The target is a DUF4327 family protein from Cyanobacteriota.

Target sequence: MNQQVIHPMVKLQRHVRSLVDSKIVKPNDSIWKIAFLYGDEWQFWKKELQEFEFSMQDPISELLAVEAWDEE

The binder is an antibody Fv with these starting sequences: VH: EVKLEESGGGLVQPGGSMKLSCVASGIDFSEAMLSWVRQSPEKGLEWVAEIYTDTPPPATHYAASVKGRFTISRDDSKSSVYLQMNNLRPEDTGIYYCTTYDEDDVPRIYWGQGTSLTVSS VL: DIVLTQSPASLAVSLGQRATISCRASESIYVLDRNFLNWFQQRPGQPPKLLIYAASKLASGVPARFSGSGSGTDFSLNIHPMEEDDTAMYFCQQYLKDPFTFGGGTKLEIK

Predicted starting complex, target first:
């Protein structure tokens, strides 16, 4: 039986892509735009983003451009 | 521990200019996004401007009522955000608040005490 | 711009009773299973303070007698039981679309 393991950051990317497609945020917006839309869920995602050296000032497009989430 | 202190308000005649300042402490200013929100008895609370970084784009956003007249800027070395207001109108009268979000508990919003601006002839 | 209409403009409530404040948005602010509405309290001479975010979630340190409800375009703030310290202005705010906009405010006081 094949089970698909999805990296948690792929789930974040999919949700953020939906926000872009719905025109709630723009690709060149700061990650701050995602942060306050996520509200109380942001603490978890901030920890994950920091692990991959993203900062709050980085554009959303850089988050969406990641094709593979490799742990080092 | 987060503290926002506004200054620079006062009385000014229509058509005049004024610059507001806000000094922040207790936050990582390099990561911060900051906003100006104003309040008047007639219009209540109005978002005025926001800045995410001091280098473009798009770093800044403005309410339509102030676009072209107001400029938000920041100086990270001084942990400060500014609002340069030109061609002031009586409807710009109000209390101007500096605000920022807590990057670790994002629903939490910090407000300064506000600085009063009166535009009257 | 998304217009928020609050009602009533002024409300007087007896100690221990329920206060209800309404906020109506000119277009839906419900997206991806979330309502993008804040409620703020502003006591005299103080800056606004966040009470409720995401329409119904209680902000840290806010007493449980405050609650928010509604979805889409129609929202309510409830205070029960009413206490003397609740005399303040109350504002709703949408944070879905720029520019973020506020309701006109409701003055709440003890009857």
């Amino acid at each position: 039986m094949n089970q698909q393991v999805i990296h948690p950051m792929v789930k974040l990317q999919r949700h953020v892509r939906s926000l872009v497609d719905s025109k709630i945020v723009k690709p060149n917006d700061s990650i701050w735009k995602i942060a306050f839309l996520y509200g109380d869920e942001w603490q978890f995602w901030k920890k994950e983003l920091q692990e991959f050296e993203f900062s709050m000032q980085d554009p959303i497009s850089e988050l969406l451009a990641v094709e593979a989430w490799d742990e080092e | 521990e987060v503290k926002l202190e506004e200054s620079g308000g006062g009385l000014v005649q229509p058509g005049g200019s004024m610059k507001l300042s806000c000094v922040a402490s207790g936050i990582d200013f390099s990561e911060a996004m900051l906003s100006w929100v104003r309040q008047s008895p007639e219009k209540g609370l109005e978002w005025v401007a926001e800045i995410y970084t001091d280098t473009p784009p798009p770093a800044t956003h403005y309410a339509a009522s102030v676009k072209g007249r107001f400029t938000i800027s920041r100086d990270d070395s001084k942990s400060s955000v500014y609002l340069q207001m030109n061609n002031l109108r009586p409807e710009d009268t109000g209390i101007y608040y500096c605000t920022t979000y807590d990057e670790d508990d994002v629903p939490r919003i910090y407000w300064g005490q506000g600085t009063s601006l009166t535009v009257s002839s | 711009d998304i217009v928020l209409t609050q009602s009533p403009a002024s409300l007087a409530v007896s100690l221990g009773q329920r206060a209800t404040i309404s906020c109506r948005a000119s277009e839906s602010i419900y997206v991806l299973d979330r309502n993008f509405l804040n409620w703020f309290q502003q006591r005299p001479g103080q800056p606004p303070k966040l009470l409720i975010y995401a329409a119904s979630k209680l902000a840290s340190g806010v007493p449980a007698r405050f609650s928010g409800s509604g979805s889409g375009t129609d929202f309510s703030l409830n205070i029960h039981p009413m206490e003397e310290d609740d005399t303040a202005m109350y504002f709703c705010q949408q944070y879905l679309k720029d520019p973020f906009t506020f309701g006109g405010g409701t003055k709440l006081e003890i009857k």

The site includes the hydrophobic helical residues W32, F36 and L37, the charged residues K33, D40, E41 and K46, and a loop at S55–Q57. Target residues have no prefix, while H: and L: mark the binder's heavy and light chains, each numbered sequentially. All structures and binding effects described here are computed predictions rather than measurements. Each round mutates the working design, the best one so far.

Round 1. L:L96 in CDR-L3 rests against I24. What would you expect L:L96A to do to binding?

Result: It is predicted to weaken binding greatly and is dropped. No reliable bound structure emerges. Alanine may be too short to reach I24, though that alone hardly explains so large a loss.

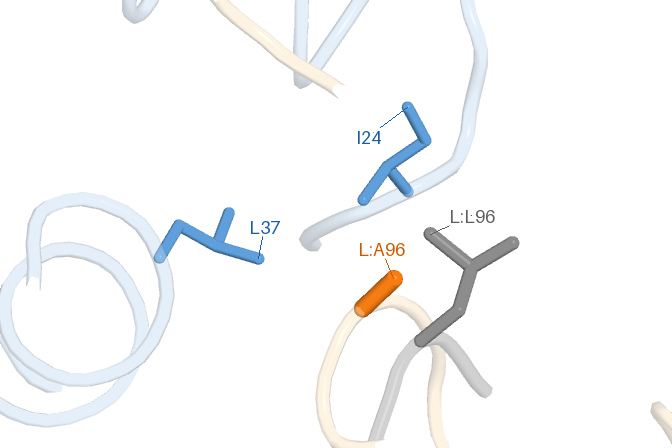
L:L96A near I24 and L37, with the old side chain gray, the new one orange and target residues blue. Only one of the repeated predictions is pictured each time, with dashes for its possible hydrogen bonds; some don't hold up in repeat predictions, and the text doesn't count them.

Round 2. L:R34 in CDR-L1 forms a salt bridge with E41 and hydrogen-bonds to the Y38 backbone. Does L:R34L make a weaker binder?

Result: Yes, predicted binding is weaker, and the mutation is discarded. The new contacts are uncertain, but leucine's side chain can supply neither polar interaction, which probably explains the decline.

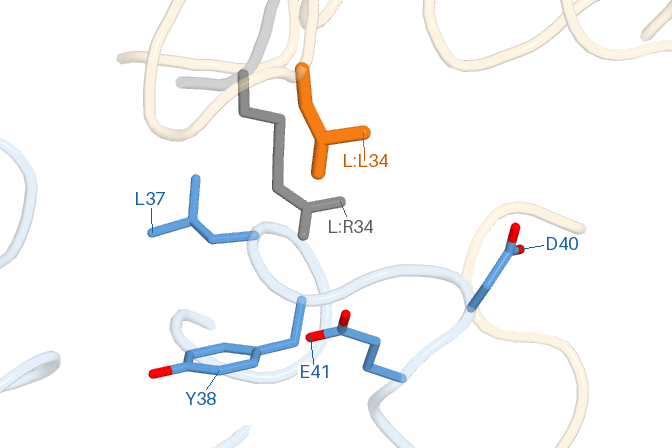
L:R34L beside L37, Y38, D40 and E41.

Round 3. H:Y101 in CDR-H3 lies against W32 and F36, and L:K57 in CDR-L2 pairs with D40. Say whether H:Y101F with L:K57D raises binding.

Result: It doesn't; the pair lowers predicted binding and is dropped. The complex cannot be modelled with confidence. Aspartate may repel D40, but the lost tyrosine hydroxyl could also matter.

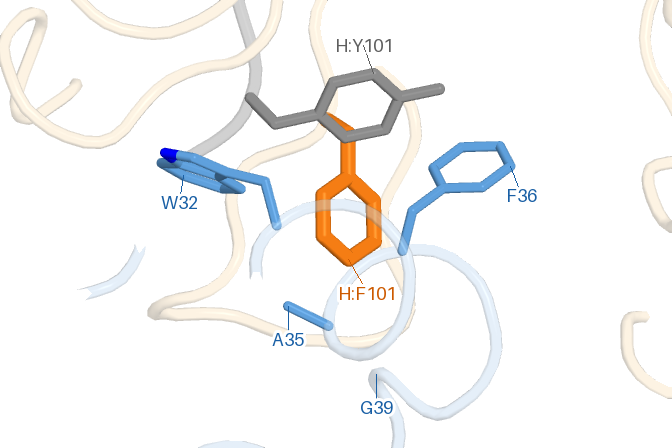
H:Y101F with W32, A35, F36 and G39.

Round 4. H:T53 in CDR-H2 grazes Q57, while L:R34 engages E41 and the Y38 backbone. What might H:T53S with L:R34K do to binding?

Result: Predicted binding strengthens greatly, and both enter the working design. H:S53 settles against Q57, which gains hydrogen bonds with H:D54 and H:D76 but loses its bond to H:E31. L:K34 keeps arginine's interactions and also bonds to the L37 backbone. Smaller side chains of similar chemistry may fit more closely, though neither mutation can be credited alone.

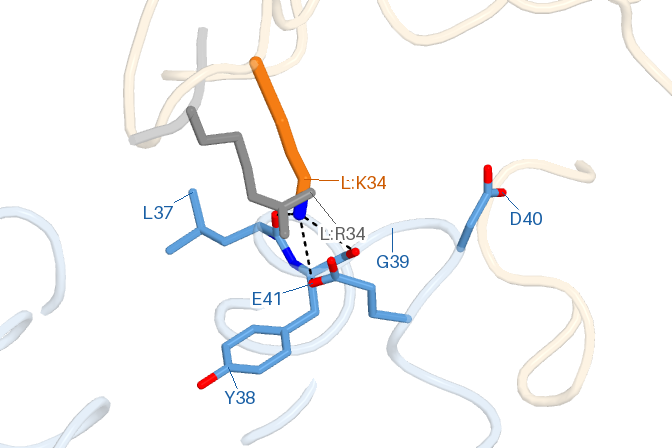
L:R34K beside the target stretch from L37 to E41.

Round 5. H:Y52 in CDR-H2 covers S30, W32 and K33, and H:E103 in CDR-H3 touches W32, K46 and M56. Is the binder weaker with H:Y52Q and H:E103D?

Result: Yes, it is predicted to be far weaker, so neither is kept. H:Q52 hydrogen-bonds to D29 and the S30 backbone but leaves W32, which H:D103 only brushes. Reduced packing around W32, from either mutation or both, is a plausible cause.

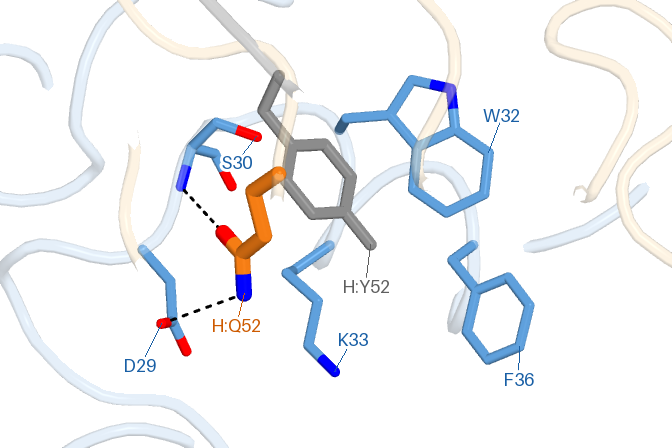
H:Y52Q among D29, S30, W32, K33 and F36.

Round 6. H:D104 in CDR-H3 has a salt bridge to K46 and a backbone hydrogen bond to Q43. Say whether H:D104L improves binding.

Result: It doesn't; computed binding falls sharply, and aspartate stays. Leucine merely skims Q43. H:E31 now pairs with K46 but loses its bonds to S55 and M56, suggesting that removing the charge disturbs the wider interface.

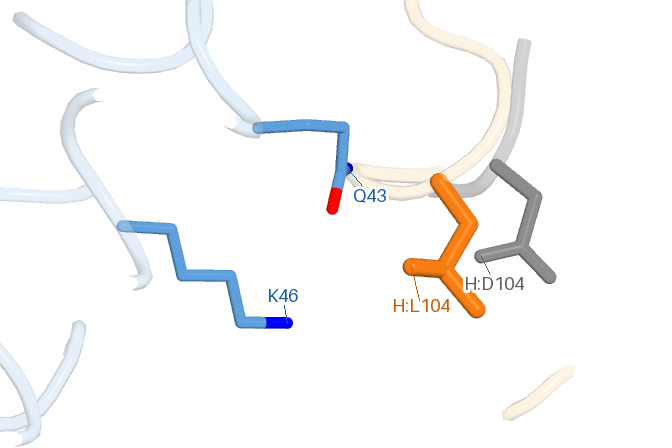
H:D104L near Q43 and K46, with the old binder laid onto the new pose.

Round 7. H:Y52 still lies across S30, W32 and K33. What effect, if any, would you expect from H:Y52S?

Result: A large weakening is predicted, and tyrosine stays. The binder's placement is uncertain, but serine is probably too small to replace the ring's packing.

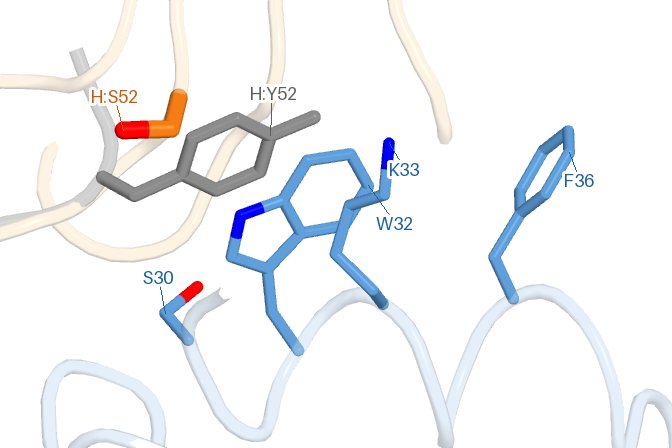
H:Y52S with S30, W32, K33 and F36.

Round 8. L:F100 in CDR-L3 sits against the target's F36. Does L:F100W weaken the binder?

Result: No, it is in fact predicted to be stronger, and the mutation is carried forward. Tryptophan keeps the F36 contact, while H:Y52 gains a hydrogen bond to K33 and H:P107 meets G39. The larger ring may fill the space beside F36 better.

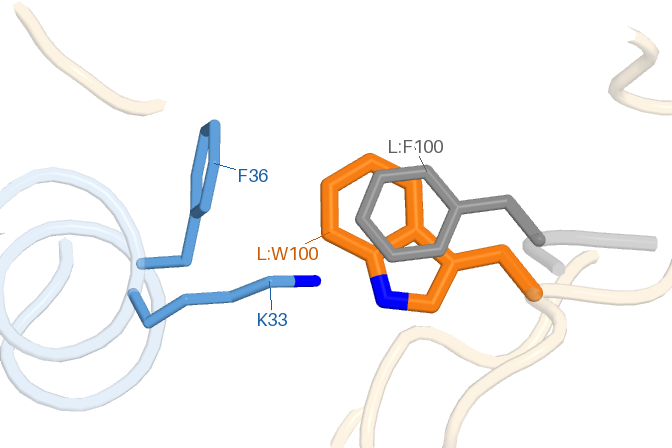
L:F100W beside K33 and F36.

Round 9. The backbone of H:F29 in CDR-H1 hydrogen-bonds to Q57, and H:D104 pairs with K46. Say whether H:F29L with H:D104Q strengthens binding.

Result: It doesn't; predicted binding drops steeply, and both are discarded. H:L29 makes no lasting target contact, and H:Q104 scarcely reaches Q43. As in round 6, losing the negative charge may be costly, although H:F29L could contribute.

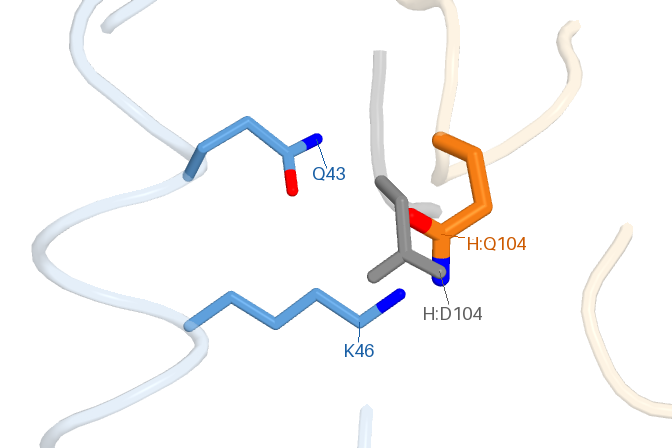
H:D104Q near Q43 and K46.

Round 10. L:F36 in CDR-L1 leans on L37. How would you expect L:F36Q to affect binding?

Result: It is predicted to strengthen binding and joins the working design. Glutamine stays against L37 and hydrogen-bonds to its backbone, while L:L32 gains contact with L37 and Y38. The amide probably helps by satisfying a backbone group that phenylalanine cannot.

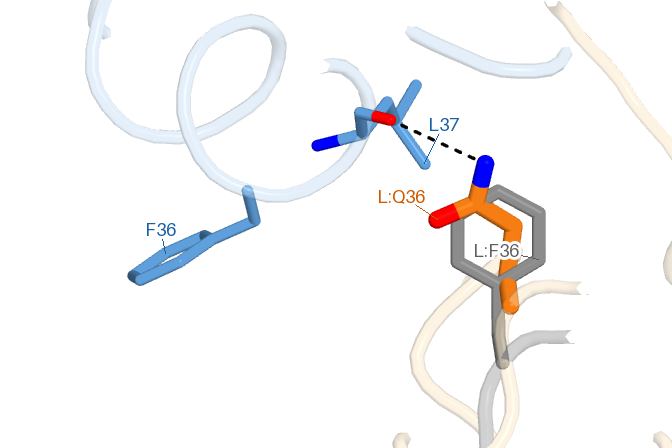
L:F36Q with the target's F36 and L37.

Round 11. H:Y52 now contacts S30, W32, K33 and F36, and hydrogen-bonds to K33. Does H:Y52L give a weaker binder?

Result: Yes, modelled binding is weaker, and the mutation is dropped. Leucine retains S30 and W32 and makes a backbone bond to Q57, but loses K33 and F36. Hydrophobic bulk seems to replace only part of what tyrosine provides.

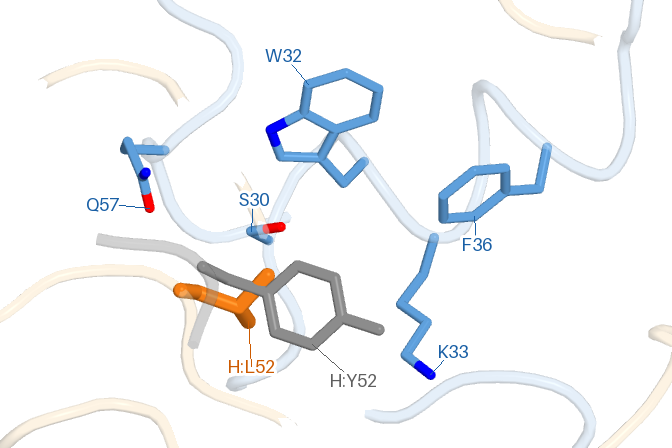
H:Y52L among S30, W32, K33, F36 and Q57.

Round 12. H:Y52 has the same neighbours, S30, W32, K33 and F36. Say whether H:Y52R raises binding.

Result: It doesn't; predicted binding is far lower, so tyrosine remains. Arginine rests only on S30. It gives up the aromatic neighbours, and its positive charge may be unwelcome near K33.

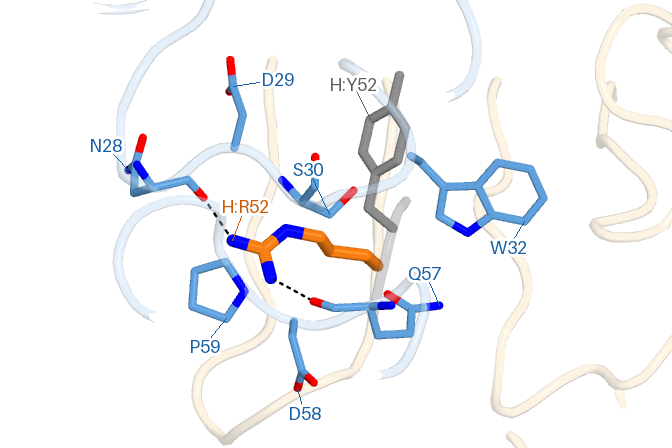
H:Y52R with D29, S30, W32, Q57 and D58.

Round 13. L:V31 in CDR-L1 lightly brushes L19, I24 and L37. What, if anything, should L:V31S do to binding?

Result: Probably nothing, as predicted binding is about the same, and the working design keeps valine. Serine just grazes L19 and I24, suggesting that this peripheral side chain contributes little.

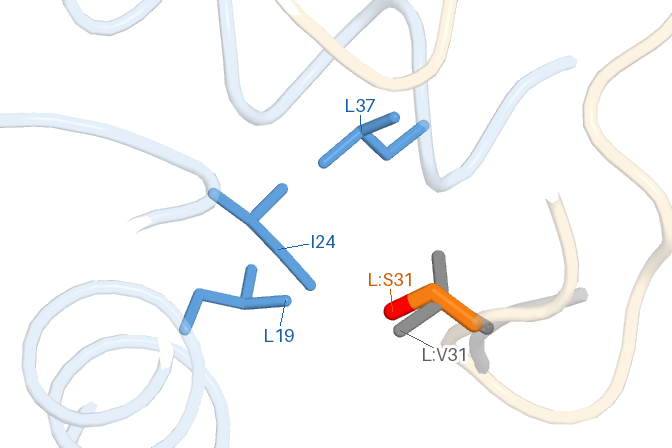
L:V31S near L19, I24 and L37.

Round 14. H:E31 in CDR-H1 touches S55 and M56, hydrogen-bonds to the M56 backbone, and bonds to W32 through its own backbone. Is the binder weaker with H:E31D?

Result: Not weaker, just about equivalent in the prediction, so glutamate stays. Aspartate keeps the W32 bond and M56 packing, and H:E103 gains a salt bridge to K46. That may offset the contacts lost along S55–Q57.

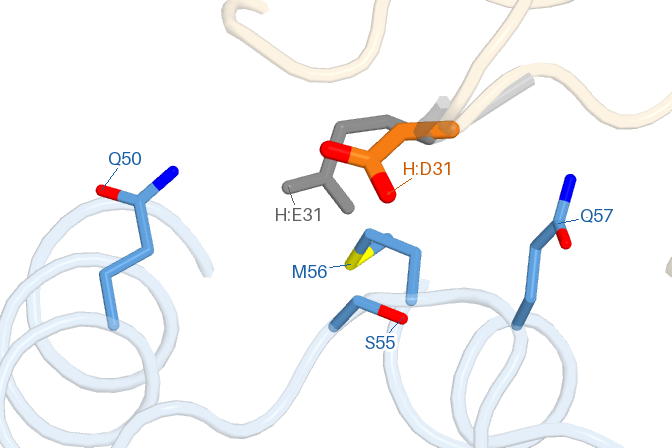
H:E31D beside Q50, S55, M56 and Q57.

Round 15. L:K57 forms a salt bridge with D40, and L:W100 lies against F36. Say whether L:K57S with L:W100V increases binding.

Result: It doesn't; computed binding decreases, and neither is kept. Neither new residue holds a consistent contact with the target. The lost salt bridge, the lost aromatic packing or both could be responsible.

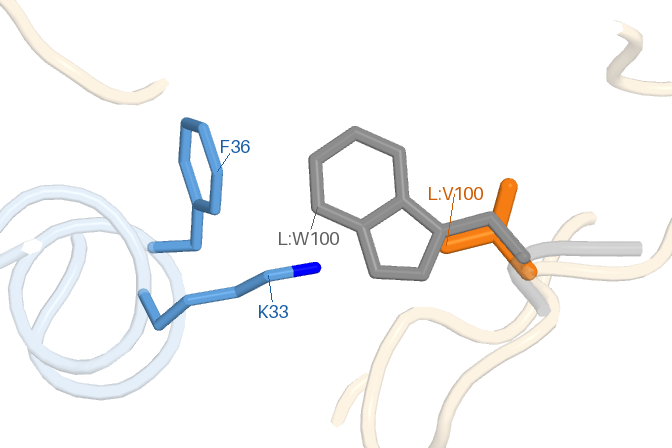
L:W100V near K33 and F36.

The best design overall comes from round 10. It carries H:T53S, L:R34K, L:F36Q and L:F100W and is predicted to bind far better than the starting design.

Final sequences: VH: EVKLEESGGGLVQPGGSMKLSCVASGIDFSEAMLSWVRQSPEKGLEWVAEIYSDTPPPATHYAASVKGRFTISRDDSKSSVYLQMNNLRPEDTGIYYCTTYDEDDVPRIYWGQGTSLTVSS VL: DIVLTQSPASLAVSLGQRATISCRASESIYVLDKNQLNWFQQRPGQPPKLLIYAASKLASGVPARFSGSGSGTDFSLNIHPMEEDDTAMYFCQQYLKDPWTFGGGTKLEIK

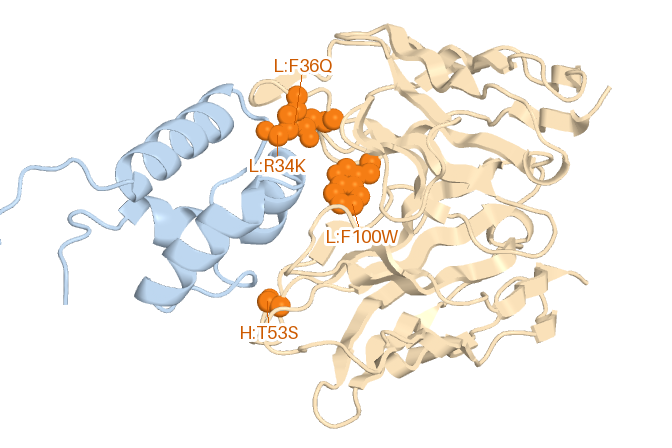
The final complex, with the target pale blue, the binder pale orange and side chains that differ from the start as orange spheres.

The predictions favor a binder that surrounds W32 and F36 with aromatic and hydrophobic side chains. Tyrosine at H:52 outperforms every replacement tried, and tryptophan improves on phenylalanine at L:100. H:M33, H:Y101, H:V106 and L:Y95 complete this modelled core, though none is tested alone.

Around the core, they favor complementary charges: H:D104 facing K46, L:K34 facing E41 and, less certainly, L:K57 facing D40. Glutamine at L:36 suits the L37 backbone, and leucine is preferred to alanine at L:96. Serine at H:53 fits against Q57, although its benefit is seen only together with L:R34K. L:31 tolerates serine and H:31 tolerates aspartate.

The changes to avoid, by these predictions, are removing the ring at H:52, trimming L:L96, and neutralizing or reversing the charges at H:104, L:34 and probably L:57.